Side-chain replacements in a nanobody against an Archangium protein

The target is an AgmX/PglI C-terminal domain-containing protein from Archangium, possibly a single domain of it: VPPAAEPPSSIEEGEEPMPELPPGTWDPEEVRVALRAVQPLVRECLVDAALRHPGAQTVRLRFTLEARGERGGFQRPEVVESTLQDPFVLACLLDAFADTQFSAPPGKAPLTLTHPFHFRPRKDGGP

The starting binder is a 125-residue nanobody: EVQLVESGGGLVQPGGSLRLSCAASGFTISDYFVAWFRQAPGKEREGVSGINIAKGRTYYADSVKGRFTISSDNAKNTVYLQMNSLRPEDTAVYYCARNRRPFSPRYGIPLFGYWGKGTLVTVSS

Predicted structure:
């Protein structure tokens, strides 16, 4: 017998502008590739958060993009600001970054970024 | 069938200690993220502590750090929450929860979908 159906998930996410990058480092598209690679796991964390927390929330993460060979990763992710006092959502986000790899050009110097995640439960799609 | 059965709740004085147990069946705890939540009357359910046995990681809400300790006994398929220095604001029904999906390298992230029925902890002066 298959397990019970998962509850529907529905969130609204805020727009996240690309930060200005230092000259001679990662191109904006390379950063977009990295952020797109982590987004499916981040979305799962944010859906879980919205099931337990009403209202608009913000979590701001700092992390370092590093390339090793032709593979990139997120190093030393950390929470720098959060409206949530939920250790599991924060751990979920940190693990999402730690577990994600992406295609990256070789030879790039590490780049540290801070990125906000804004979200809220969707009123018409919630339980 | 996945089941999570909490025990160990009760009435205790401020400053006291309790140990909660979450006996799991229908799955192996080391393959999943297992966590404790609590809900006080009139309040939203909140995360308390969690354990990712495969990664060797434990997690705590700021309000319980230094007072509560999560651990596991894989042979008994049981997760524990040792609660020390209890305060009246720790009064709540405590629930054990497991993430929805089997643990995997890509999806070791807690999206909780299985819940026990809870055990009541009352801290009363």

The site is helical, with hydrophobic target residues (L41, F88, A91, C92) alongside acidic ones (E44, D48, D95, D99). At the start, binder F33, A35, F37, Y59 and F112 gather around target F88. In the binder's CDR2, K55 forms salt bridges with D95 and D99, and Y59 hydrogen-bonds to D95. In its CDR3, Y107 rests on L41 and E44, I109 and P110 on C92, and L111 on D48. Numbering is sequential along each chain, not by an antibody scheme.

All structures and binding effects here are computed, not measured. Each trial modifies the working design, the best one so far.

Trial 1. Under P110M and Y114N, both in CDR3, predicted affinity for the target holds steady. The pose shifts, position 110 trades target C92 for D48, and binder Y107 leaves L41. Position 114 makes no lasting contact either way. Neither replacement is kept.

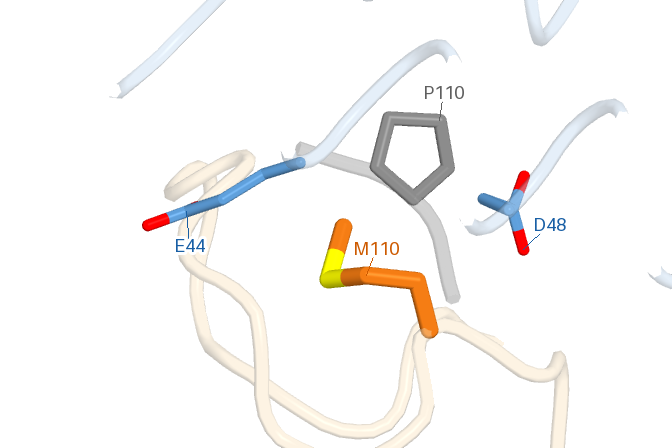
P110M near target E44 and D48, with the old side chain gray, the new one orange and target residues blue. Only one of the repeated predictions is pictured each time, with dashes for its possible hydrogen bonds; a bond that most other predictions lack is treated as absent in the text.

Trial 2. In the F33T and Y59H variant, the modelled interaction is weakened, and no reliable pose emerges. F33 in CDR1 and Y59 in CDR2 both lie against target F88, with Y59 also reaching A91 and D95. Smaller, more polar side chains probably cover this patch poorly, though their effects cannot be separated. Both are dropped.

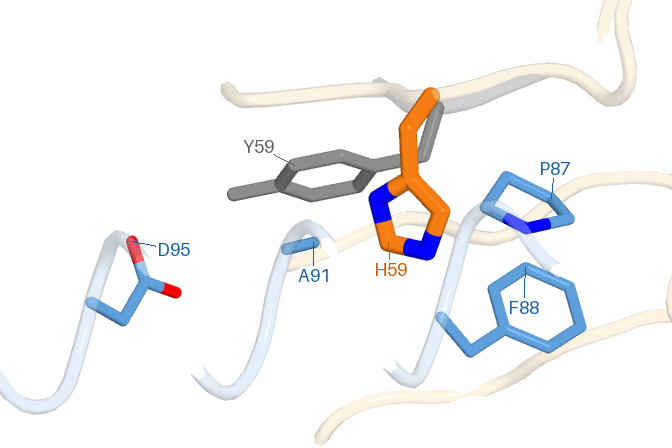
Y59H with target P87, F88, A91 and D95.

Trial 3. The G50D change in CDR2 seems to hurt predicted binding and is discarded. The glycine just grazes target F88, and the variant has no dependable pose. An aspartate plausibly adds bulk and charge where an aromatic ring needs room.

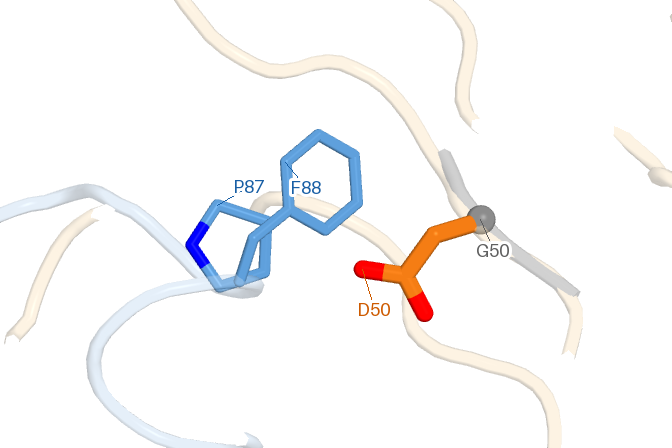
G50D beside target P87 and F88.

Trial 4. Under Y107F, computed affinity stays about level. The tyrosine lies on target L41 and E44, whereas phenylalanine, lacking the hydroxyl, holds no stable contact. Those contacts appear to be worth little in this pose. The tyrosine stays.

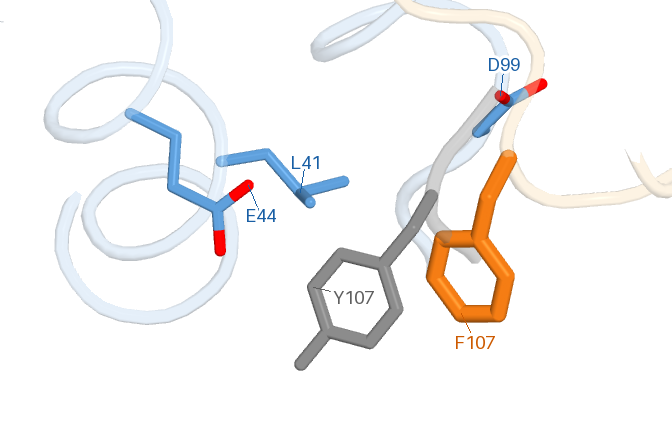
Y107F with target L41, E44 and D99.

Trial 5. With Y59G and, in CDR3, R100Y, the predicted interaction is weakened, and the binder cannot be placed with confidence. Glycine removes the ring that meets target F88 and A91 and the hydroxyl that bonds to D95. R100 has no regular contact to lose, so Y59G is the likelier cause, though it is not isolated. Neither is retained.

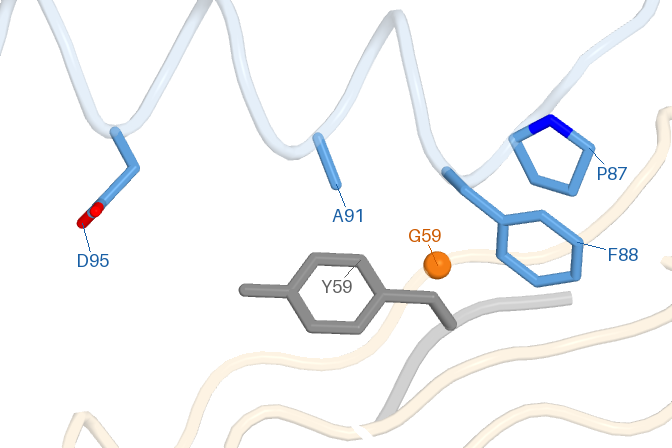
Y59G with target P87, F88, A91 and D95.

Trial 6. The R101Q and I109L changes in CDR3 seem to do little to modelled binding. In a shifted pose, L109 keeps target C92 and adds E44, C45 and D48. Meanwhile position 101 loses its faint touch on E44, and binder Y107 comes off L41. The broader contact brings no net gain, and the working design stands.

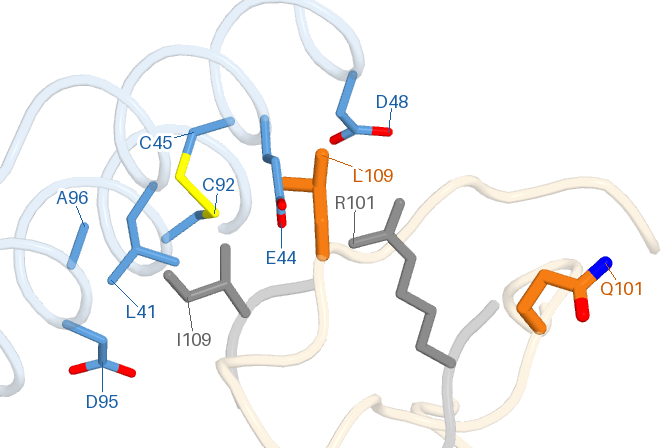
I109L and R101Q with target residues including E44, C45, D48 and C92.

Trial 7. Under A35V in CDR1, predicted affinity goes down, and the pose becomes uncertain. The alanine sits against target F88, and a branched valine probably crowds that ring despite being hydrophobic. Alanine is retained.

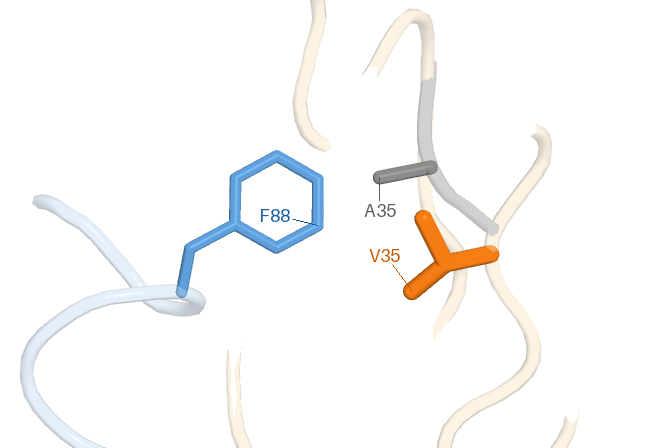
A35V next to target F88.

Trial 8. In the F33Y variant, the computed interaction is weakened, with no trustworthy pose. The only addition is a hydroxyl on a ring that contacts target F88. Together with trial 2, this suggests that position 33 prefers a wholly nonpolar side chain. F33 stays.

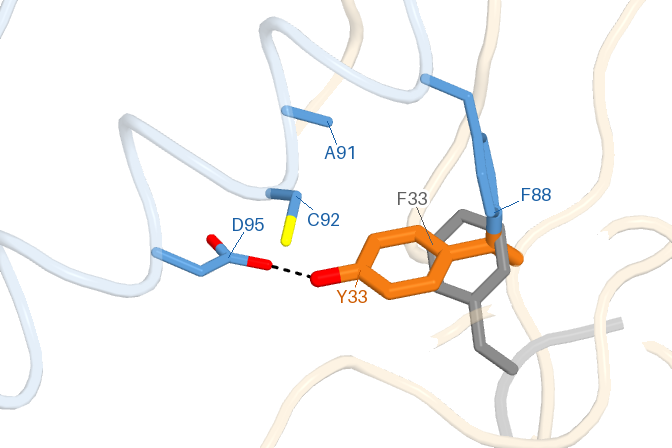
F33Y with target F88, A91, C92 and D95.

Trial 9. The R101W and R106Y changes in CDR3 seem to leave predicted binding where it is. W101 loses the arginine's slight contact with target E44, and position 106 goes from brushing L41 to brushing P40 and E44. Elsewhere, binder R57 and Y59 settle against D95, and R57 pairs with D99. Neither new ring finds a real seat, and neither is kept.

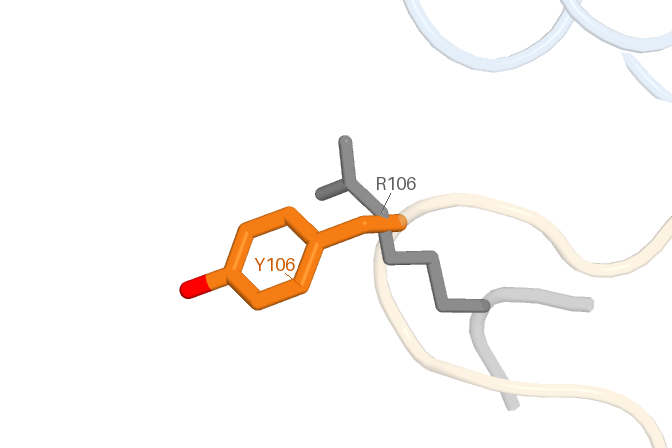
The R106Y replacement, with no target residue near enough to show.

Trial 10. Under I109Y and P110D, modelled affinity goes up. Both positions give up target C92, and neither new side chain has a steady partner. The pose shifts, however: binder R57 lies against D95 and forms a salt bridge with D99, while Y107 leaves L41 and hydrogen-bonds to D95. The gain may come from this repositioning, since the replaced residues' own contacts do not explain it. Both enter the working design.

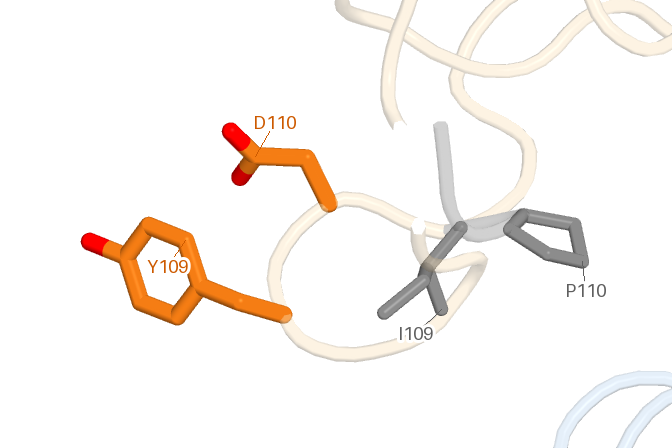
I109Y and P110D, with no target residue within drawing range.

Trial 11. In the R57Y and L111Q variant, the predicted interaction is weakened, and no convincing pose is found. R57 in CDR2 now bridges to target D95 and D99, while L111 only skims D48 and R52. Losing a positive charge beside these aspartates is the more plausible cause, though either replacement could contribute. Both are set aside.

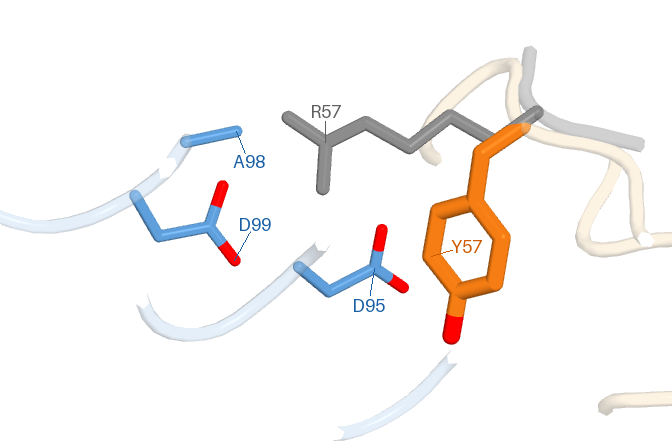
R57Y with target D95, A98 and D99.

Trial 12. The R101D and L111R changes seem to help predicted binding greatly. Where leucine hardly reaches the target, R111 forms a salt bridge with D48, a natural match for a long, positive side chain. Position 101 has no steady contact before or after. The contacts point to L111R, but the trial does not isolate it. Both are carried forward.

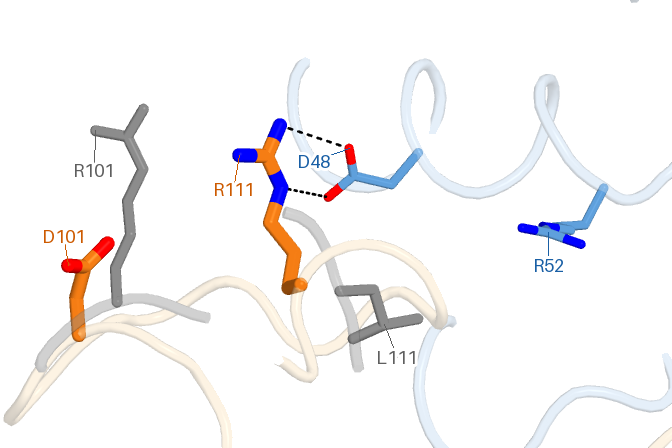
L111R and R101D with target D48 and R52.

Trial 13. Under P105R and D110G in CDR3, computed affinity is essentially unchanged. P105 barely reaches target L41 and C92, whereas R105 lies along L41, D95 and A96 and pairs with D99. Glycine, however, removes the salt bridge that D110 now makes with target R52, and binder Y107 loses its packing against D95. Gains and losses may cancel. The working design is unchanged.

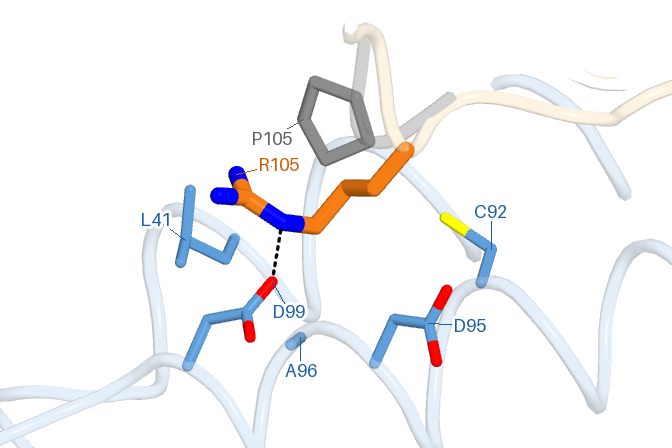
P105R with target L41, C92, D95, A96 and D99.

Trial 14. In the P105I variant, the predicted interaction is strengthened. Isoleucine turns proline's marginal touch into packing against target L41, C92, D95 and A96. Its branched hydrocarbon probably fills this largely nonpolar patch well enough to outweigh the loss of binder K55's salt bridge with D99. P105I joins the working design.

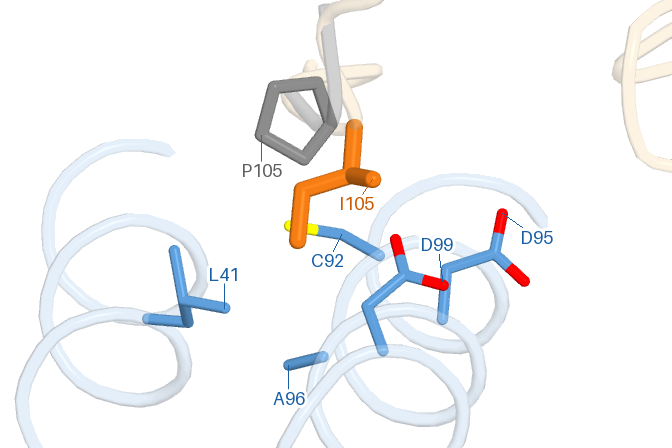
P105I with target L41, C92, D95, A96 and D99.

Trial 15. The N52T and R57Q changes in CDR2 seem to hurt modelled binding badly. Binder N52's hydrogen bond to target D95 disappears, as do R57's salt bridges with D95 and D99. The pose shifts, Y59 comes away from D95, and I105 leaves A96. New contacts from binder K55 to D95 and D62 to Q85 do not compensate. The polar network around D95 appears to hold the pose together. Neither replacement is kept.

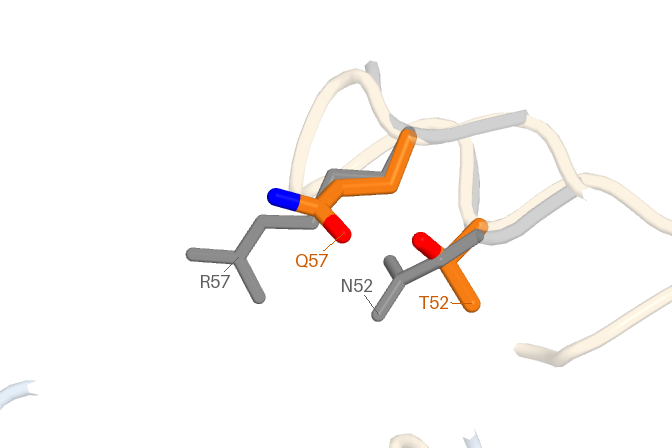
R57Q and N52T, with no target residue close enough to appear.

Trial 16. Under N52K and Y107G, predicted affinity falls sharply. K52 exchanges the hydrogen bond to target D95 for a salt bridge. Glycine removes a tyrosine that by now lies on F88, A91 and C92 and bonds to D95, leaving only glancing contacts. As the pose moves, binder Y59 and I105 lose their packing on D95, and R106 its salt bridge with D48. The missing ring is a likely cause, though K52 may share it. Both are dropped.

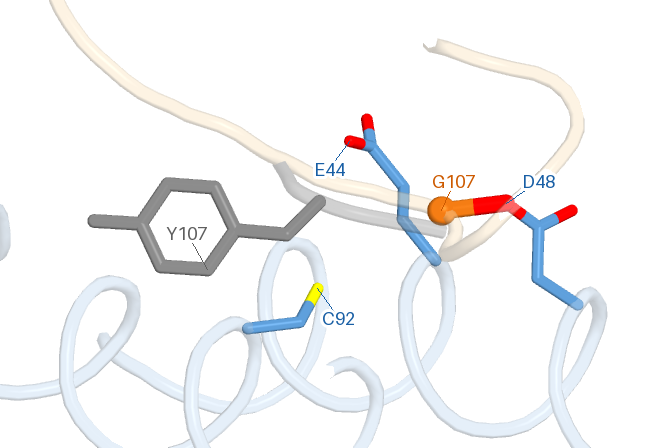
Y107G with target E44, D48 and C92.

Trial 17. In the Y107K variant, the computed interaction is greatly weakened. Lysine keeps none of the tyrosine's contacts, despite the acidic D95 nearby. In the altered pose, binder R57 loses its packing on D95 and its bridge to D99, and Y59 leaves L94. K55 regains D99 and R106 moves onto L41 and C92, without making up the difference. Position 107 tolerated phenylalanine in the earlier pose but fares poorly with glycine or lysine here, suggesting that the ring matters. Y107 stays.

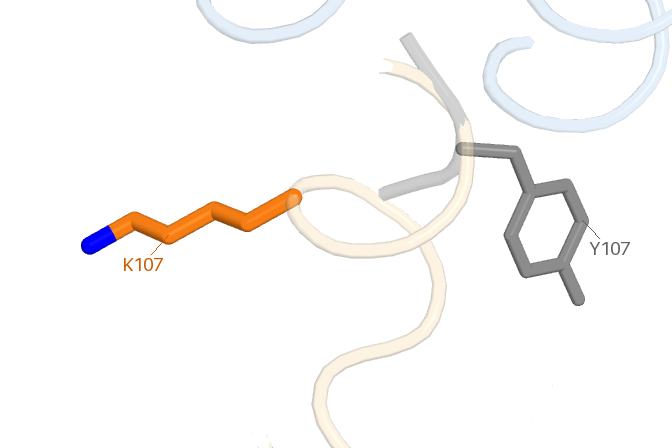
Y107K, with no target residue near enough to be drawn.

The best design overall comes from trial 14 and carries R101D, P105I, I109Y, P110D and L111R. It has a confidently modelled interface and is predicted to bind far better than the start: EVQLVESGGGLVQPGGSLRLSCAASGFTISDYFVAWFRQAPGKEREGVSGINIAKGRTYYADSVKGRFTISSDNAKNTVYLQMNSLRPEDTAVYYCARNRDPFSIRYGYDRFGYWGKGTLVTVSS

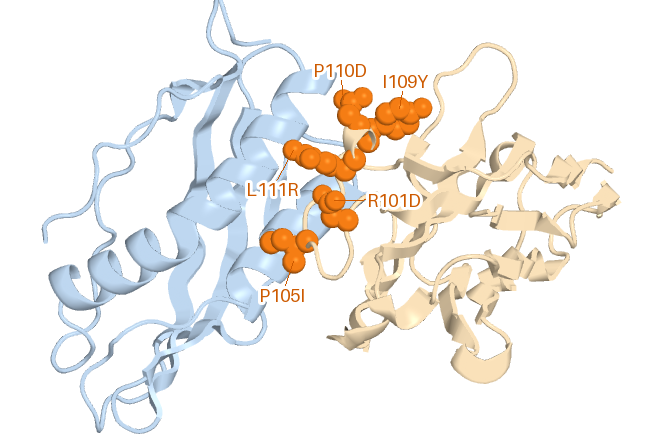
The final complex, with the target pale blue, the binder pale orange and side chains that differ from the start as orange spheres.

The predictions favor a close, nonpolar fit around target F88, supplied by binder F33, A35, F37 and F112, with glycine at 50. Beside it, they favor tyrosines at 59 and 107, whose rings cover the helix around A91 while their hydroxyls bond to D95. A branched hydrophobic residue at 105 suits the L41, C92 and A96 patch.

Around this core, they favor polar partners placed to match the target: binder N52 for D95, R57 for D95 and D99, R106 and R111 for D48, and D110 for R52, which Y109 also lies against. Most of these roles are inferred from contacts and paired replacements. They disfavor extra bulk or polarity at 33, 35 and 50, loss of the ring at 107 or shrinking it at 59, and removal of the charge at 57. Even on this acidic surface, a positive charge appears to be no substitute for a well-seated aromatic ring.